User: How does a small helical binder hold on to a surface that mixes charged, flexible arginines with polar groups and small nonpolar patches? The target is the HTH-type transcriptional repressor SmtB from Brevibacterium.

Target sequence: MRMARDAYPHLKFDDNGEPCIPDDLTDAQAIELTADIFKVLATPSRLRILLALSHSPLTVSELVLLTNLSQPLVSQHLRTLRNQRLVSVKRSGREAHYEVTDHHVTHIIQDALAHSAELCD

Starting minibinder: SALVELVRTMSAEEQWELAKEMAERLSPEELERIMDELAKAEDDEDAFMFQQDLETALKQKEAQ

The predicted pose of the binder on its target:
């Protein structure tokens, strides 16, 4: 009987002959949450909002101005992004500033955009 | 409040059209009262989002 390690020389196997599985591959919940993040990011207008917010906290009116999206569309996307915990809002008087919740989200967007810009060169 | 209850029945597009009409037709004093009413609806997301619609509509009017 041929050992599986002989057929897969780049893989590691334990003492029982089972493949050693990286820890991140076994975290099914984290993988599903990550896929959900990419589904949210797959909408160009929502991506434009997130990119604008990656530069600084912004109000709704500033987002409308910078993205040239309609007010109802910006509002709908902000509700979605807040529900998914990708953005948060801080109120100061009558002003509300939206921001990306953490730098991991901004890095994902910026890296994807940089990659895409290289393809257009 | 009656305004917040009305806003809850509306789509995002309808809310924006209402906010634009209010910004165009109401006096500064009337708008101030409405903003105060919306601010009293603490933690009501519909009131919060409509307040932002009104703020945006007013800023767009001022920029013209």
């Amino acid at each position: 009987m041929r050992m599986a390690r002989d057929a897969y020389p780049h893989l590691k196997f334990d003492d029982n002959g089972e493949p050693c599985i990286p820890d991140d591959l076994t975290d099914a919940q984290a993988i599903e949450l990550t896929a959900d993040i990419f589904k949210v990011l797959a909408t160009p207008s929502r991506l434009r909002i997130l990119l604008a917010l990656s530069h600084s906290p912004l109000t709704v009116s500033e987002l409308v101005l910078l993205t040239n999206l309609s007010q109802p569309l910006v509002s709908q996307h902000l509700r979605t992004l807040r529900n998914q915990r990708l953005v948060s809002v801080k109120r100061s008087g009558r002003e509300a500033h939206y921001e990306v919740t953490d730098h991991h989200v901004t890095h994902i967007i910026q890296d994807a955009l940089a990659h895409s810009a290289e393809l257009c060169d | 409040s009656a305004l917040v209850e009305l806003v809850r029945t509306m789509s995002a597009e309808e809310q924006w059209e209402l906010a634009k009409e209010m910004a165009e037709r109401l006096s500064p004093e009337e708008l101030e009262r409405i903003m105060d009413e919306l601010a009293k609806a603490e933690d009501d997301e519909d009131a919060f989002m409509f307040q932002q619609d009104l703020e945006t509509a007013l800023k767009q009017k001022e920029a013209q």

Model: It has to pair charges and cover nonpolar surface without stranding polar groups away from water. All structures and binding effects here are computed rather than measured, so they may be mistaken. Names such as R94 mean target residues, while "position 35" means a place in the binder. Each mutant is built on the parent sequence, the best design so far.

User: Take M to Y at position 35, M to N at 49, D to Q at 53 and T to I at 56. Position 35 touches R94, 49 touches S75 and R79, and the other two hydrogen-bond to Q71. Is binding better or worse?

Model: Far worse, by prediction, and no reliable bound arrangement emerges. Disturbing both methionines and both Q71 partners may remove too much at once.

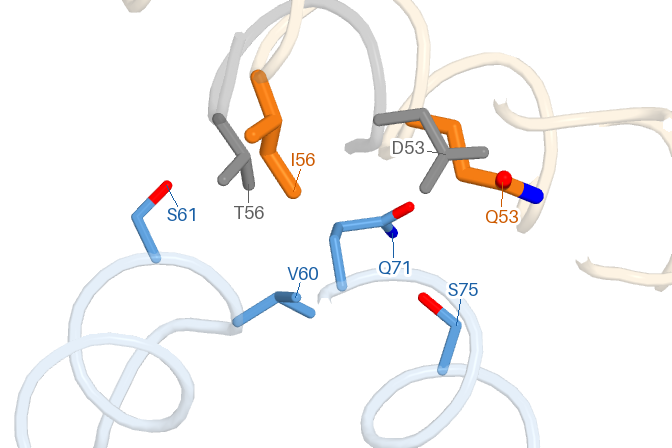
T to I at position 56 and D to Q at 53 near V60, S61, Q71 and S75, with old side chains gray, new ones orange and target residues blue. The close-ups each come from a single predicted structure, whose polar contacts are dashed; the description keeps to bonds found in a majority of the models.

User: Is binding enhanced by E to L at position 13 and M to Q at 35? The originals lie against P72 and R94, respectively.

Model: No, predicted binding is diminished. The binder's placement becomes uncertain, so lost packing is only a guess at the cause.

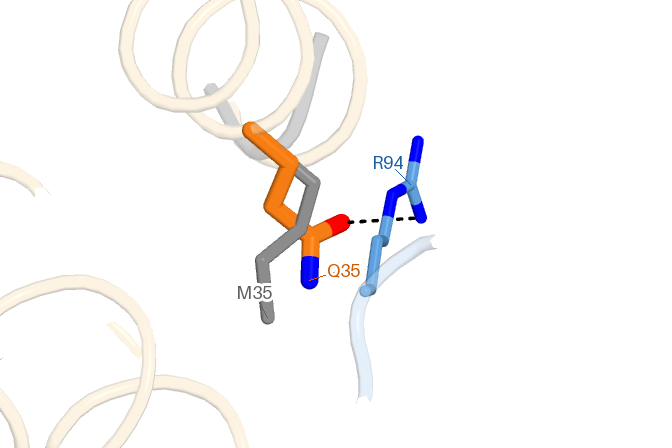
M to Q at position 35, beside R94.

User: Rate A to Y at position 39 with D to V at 53. The alanine has no steady contact, and the aspartate hydrogen-bonds to Q71.

Model: Beneficial, the predictions suggest, and this becomes the parent sequence. Tyrosine reaches G93 and R94, and valine rests against Q71. Position 56 loses its Q71 hydrogen bond and 59 its E95 salt bridge, but the added packing plausibly outweighs both.

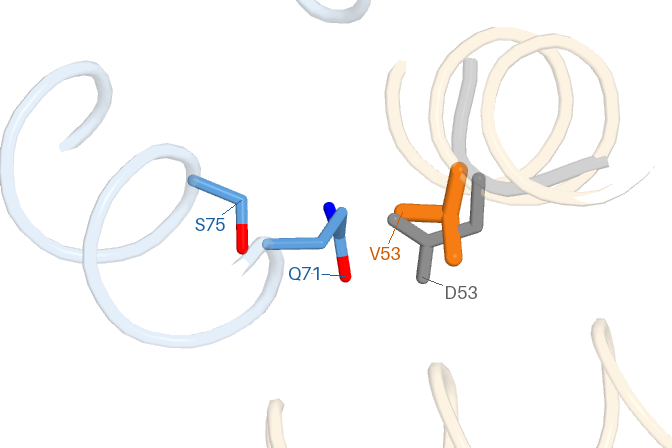
D to V at position 53, near Q71 and S75.

User: Characterise E to I at position 13 with Q to I at 52. The glutamate touches P72; the glutamine sits against V60, A96 and Y98, hydrogen-bonding to Y98.

Model: Severely impaired binding is predicted, with no dependable complex. Branched isoleucine may fit poorly where glutamine both packs and hydrogen-bonds, though either mutation could be responsible.

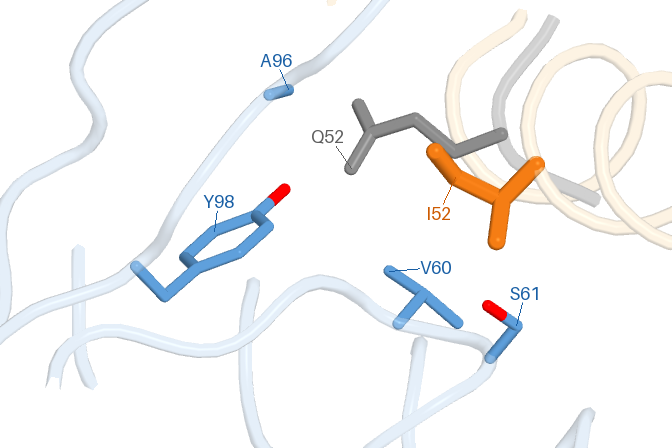
Q to I at position 52, overlaid on the parent's pose near V60, S61, A96 and Y98.

User: What's the likely effect of E to V at position 13, again with Q to I at 52, starting from those same contacts?

Model: A large loss in predicted binding, again without a settled placement. The shared isoleucine is suspect, but both mutants also remove the glutamate.

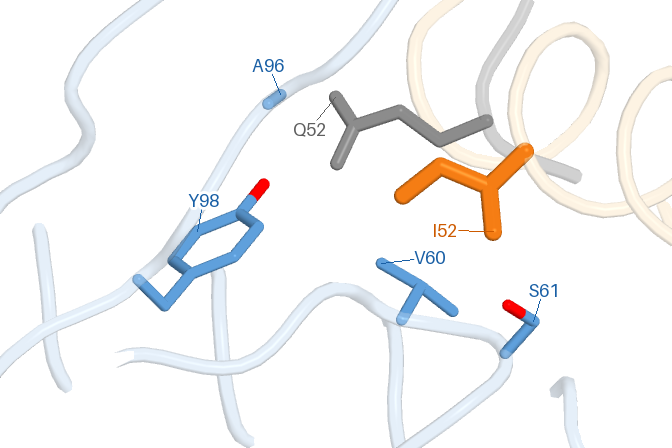
Q to I at position 52, superimposed on the parent's pose beside V60, S61, A96 and Y98.

User: Would binding suffer with E to L at position 32, D to H at 36, D to E at 43 and F to R at 48? The first two form salt bridges with R94, 43 has no steady partner, and 48 covers V89, R91 and A96.

Model: Yes, it is expected to suffer badly, and no trustworthy structure results. Removing two acids and putting arginine near R91 probably clashes with this positive surface.

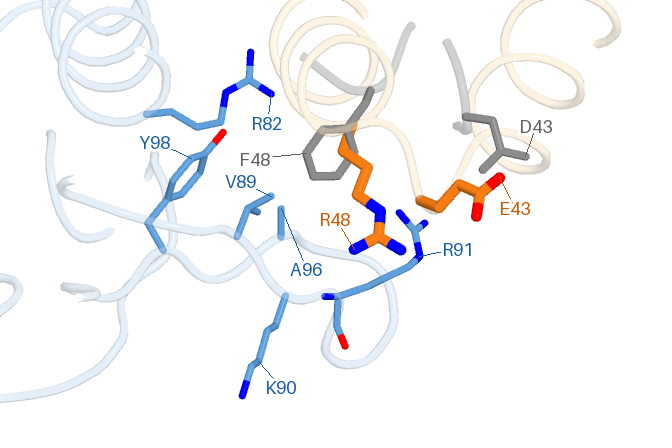
F to R at position 48 and D to E at 43, near R82, V89, R91 and A96.

User: Do F to L at position 48 and E to Q at 55 leave binding better or worse? The phenylalanine covers V89, R91 and A96; the glutamate only grazes R94.

Model: Better, as modelled, and both carry forward. Leucine covers the same patch, while positions 55 and 52 now hydrogen-bond to the R94 backbone, with 52 leaving Y98. The binder may sit more snugly against that loop.

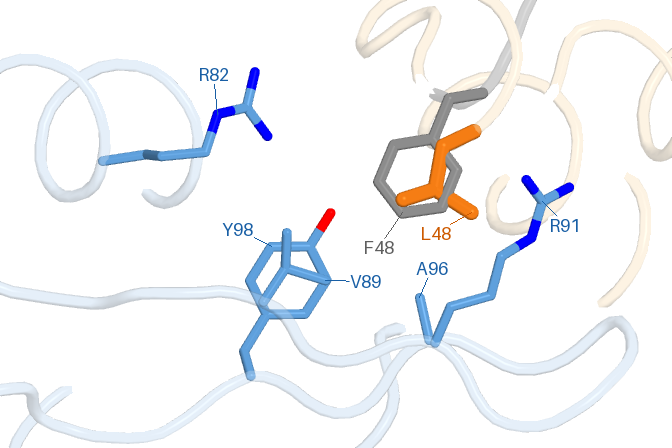
F to L at position 48, near V89, R91 and A96.

User: Is binding enhanced by E to D at position 13, E to H at 32, E to D at 42 and D to A at 46? In order, these touch P72, pair with R94, bond through the backbone to R91 and pair with R79.

Model: No, computed binding is diminished. Both salt bridges vanish, and the shorter aspartates hardly reach P72 and R91. Lost charge pairing and reach may both contribute.

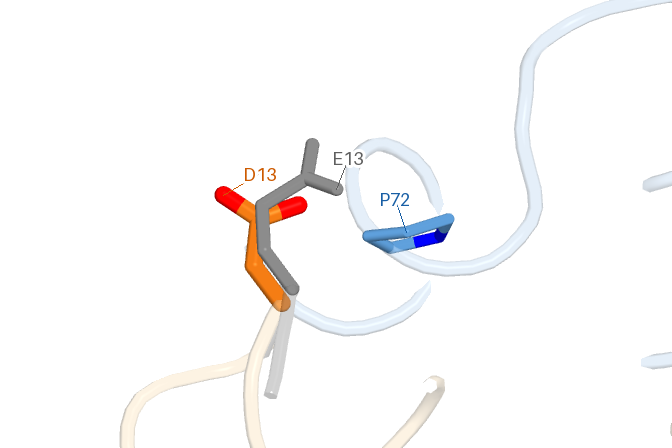
E to D at position 13, beside P72.

User: Rate A to G at position 12, E to D at 42, D to A at 43 and D to P at 46. Position 12 touches P72, 42 bonds to R91, 43 brushes it, and 46 pairs with R79.

Model: Most likely harmful, on these predictions. Positions 12 and 42 keep only faint contact, and 43 and 46 disengage. Besides the lost salt bridge, glycine and proline may unsettle their helices.

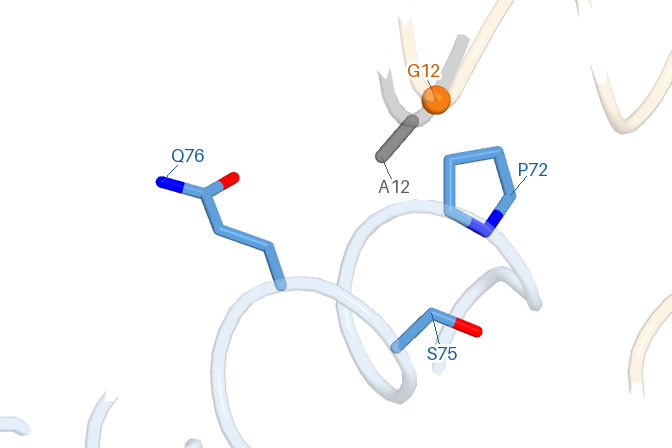
A to G at position 12, near P72, S75 and Q76.

User: Characterise A to P at position 12, M to L at 35, E to D at 45 and T to V at 56. The first three meet P72, R94 and R82, respectively; the threonine meets S61 and Q71.

Model: Impaired binding, as computed. Those partners all remain and valine adds V60, although position 45 keeps only its salt bridge. The contacts explain little; proline may strain its helix.

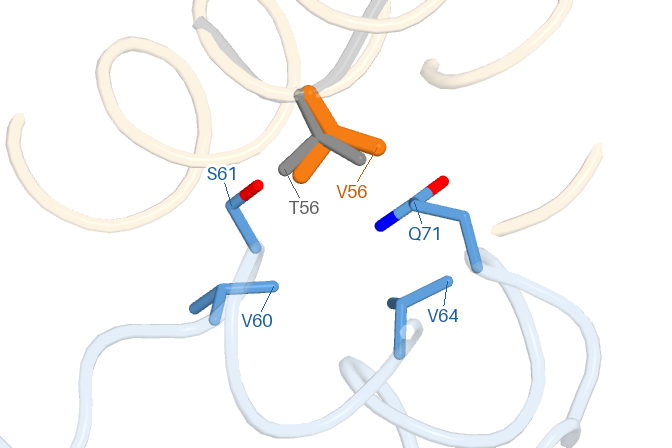
T to V at position 56, near V60, S61, V64 and Q71.

User: What's the likely effect of W to Y at position 16 and E to D at 32? Tryptophan lies over Q71 and P72, and glutamate pairs with R94.

Model: A large predicted loss, although both replacements keep those partners. Position 48 slips off A96. Tyrosine's smaller ring may cover the target less well, but its effect isn't isolated.

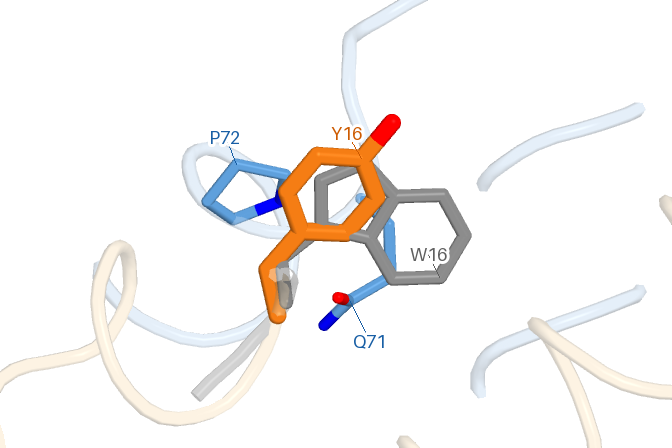
W to Y at position 16, beside Q71 and P72.

User: Would binding suffer with Q to R at position 15, Y to A at 39, L to F at 48 and Q to R at 55? The glutamines hydrogen-bond to R79 and the R94 backbone, tyrosine now touches R91 and G93, and leucine covers V89, R91 and A96.

Model: Yes, modelled binding suffers. Phenylalanine keeps the patch and 55 its backbone bond, but alanine loses contact, and the new arginines sit near R79 and R94. Repulsion and lost packing are plausible causes.

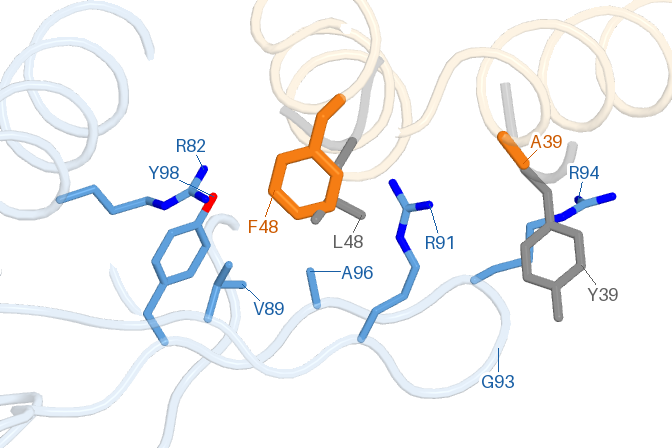
L to F at position 48 and Y to A at 39, near V89, R91, G93, R94 and A96.

User: Is binding better or worse with M to L at position 35 and E to S at 42? Methionine rests on R94, and the glutamate's backbone bonds to R91.

Model: Neither; predicted binding is about equal, so the parent sequence stays. Leucine still meets R94. Serine hydrogen-bonds to R91 while position 51 stops doing so, perhaps an even trade.

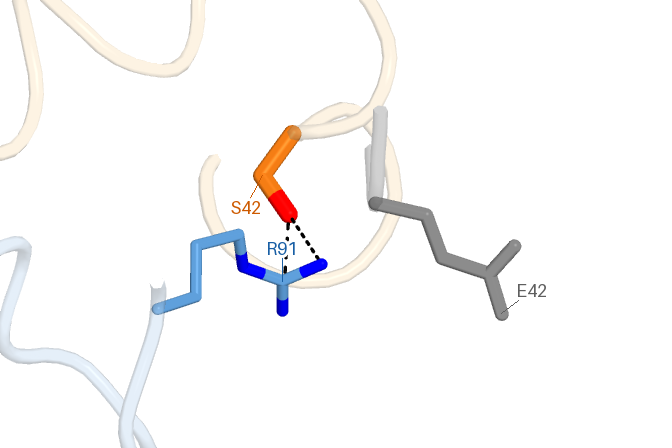
E to S at position 42, beside R91.

User: Is binding enhanced by A to D at position 12 and M to L at 35, which touch P72 and R94, respectively?

Model: No, it is predicted to fall sharply, leaving no clear bound arrangement. Since the previous mutant tolerates this leucine, the likelier cause is a charge pressed against nonpolar P72.

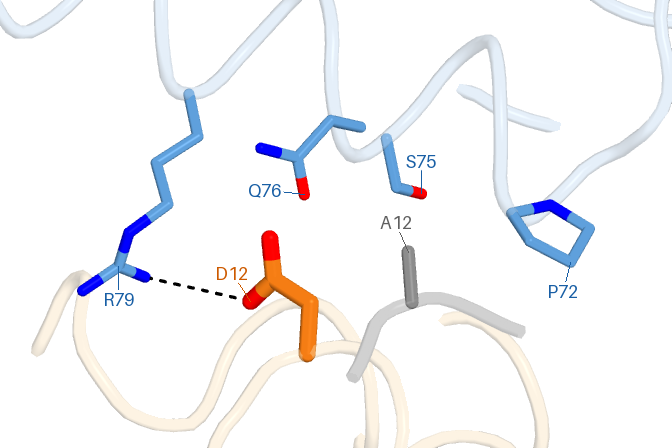
A to D at position 12, near P72, S75, Q76 and R79.

User: Rate E to D at position 32, E to S at 42, E to D at 45 and Q to M at 51. Positions 32 and 45 pair with R94 and R82; 42 and 51 hydrogen-bond to R91, and 51 also touches R94.

Model: Beneficial, by prediction, and all four join the parent sequence. The aspartates keep their salt bridges, serine bonds to R91 through backbone and side chain, and methionine lies along R94. Position 43 gains a bridge to R91 as 36 loses one to R94. A better hold on R91 may contribute, but no single mutation can take the credit.

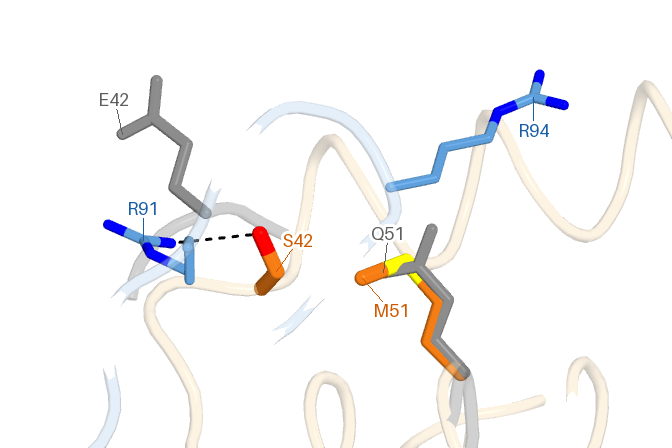
Q to M at position 51 and E to S at 42, beside R91 and R94.

User: Characterise R to K at position 8, M to L at 35, V to T at 53 and E to A at 62. Positions 8 and 62 have no steady contact, 35 touches R94, and 53 touches Q71.

Model: Impaired binding is expected. Threonine adds a hydrogen bond to Q71, but position 48 loses A96, 49 loses L78, and 52 swaps the R94 backbone for Y98. The new polar contacts may not repay the lost packing.

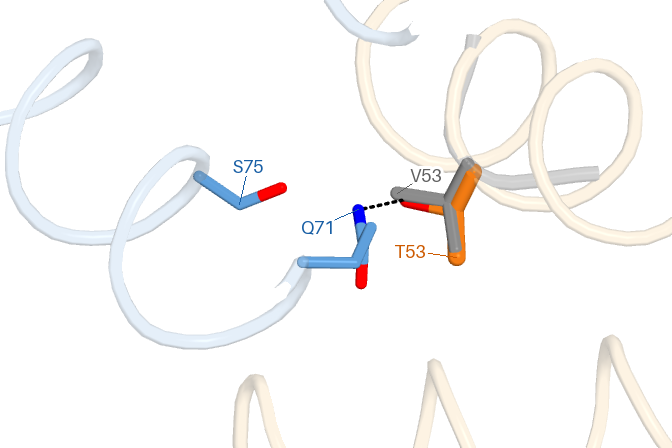
V to T at position 53, near Q71 and S75.

User: Which design comes out best overall?

Model: The current parent sequence, predicted to bind far better than the start, with a confidently modelled interface: SALVELVRTMSAEEQWELAKEMAERLSPEELDRIMDELYKASDDDDALMFMQVLQTALKQKEAQ

It carries E to D at position 32, A to Y at 39, E to S at 42, E to D at 45, F to L at 48, Q to M at 51, D to V at 53 and E to Q at 55.

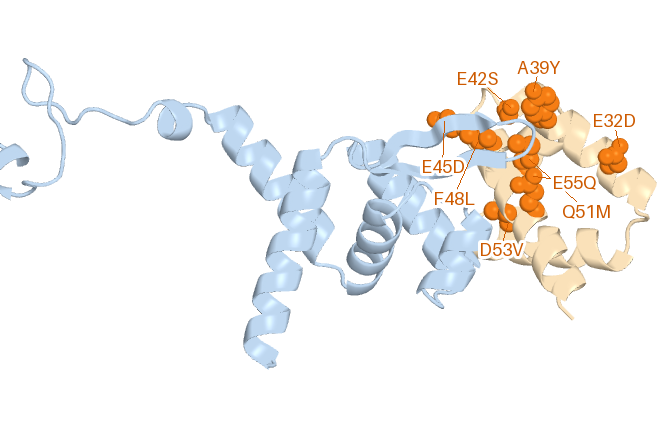
The whole final complex, with the target pale blue, the binder pale orange and side chains that differ from the start as orange spheres.

User: What does this target want from a binder?

Model: The predictions favor acids at positions 32, 43, 45 and 46, facing R94, R91, R82 and R79. They favor packing from alanine at 12 and tryptophan at 16 on P72, leucine at 48 on V89 and A96, methionine at 49 on L78, and valine at 53 and threonine at 56 on Q71. Tyrosine at 39 and methionines at 35 and 51 surround R94. Hydrogen bonds come from serine at 42 to R91 and from glutamines at 52 and 55 to the R94 backbone.

They disfavor positive charges near the target's arginines, removing the acids at 32 and 46, glycine, proline or aspartate at 12, a smaller ring at 16, and nonpolar replacements at 13 and 52. Because the mutations come in groups, each preference for a single position remains an inference.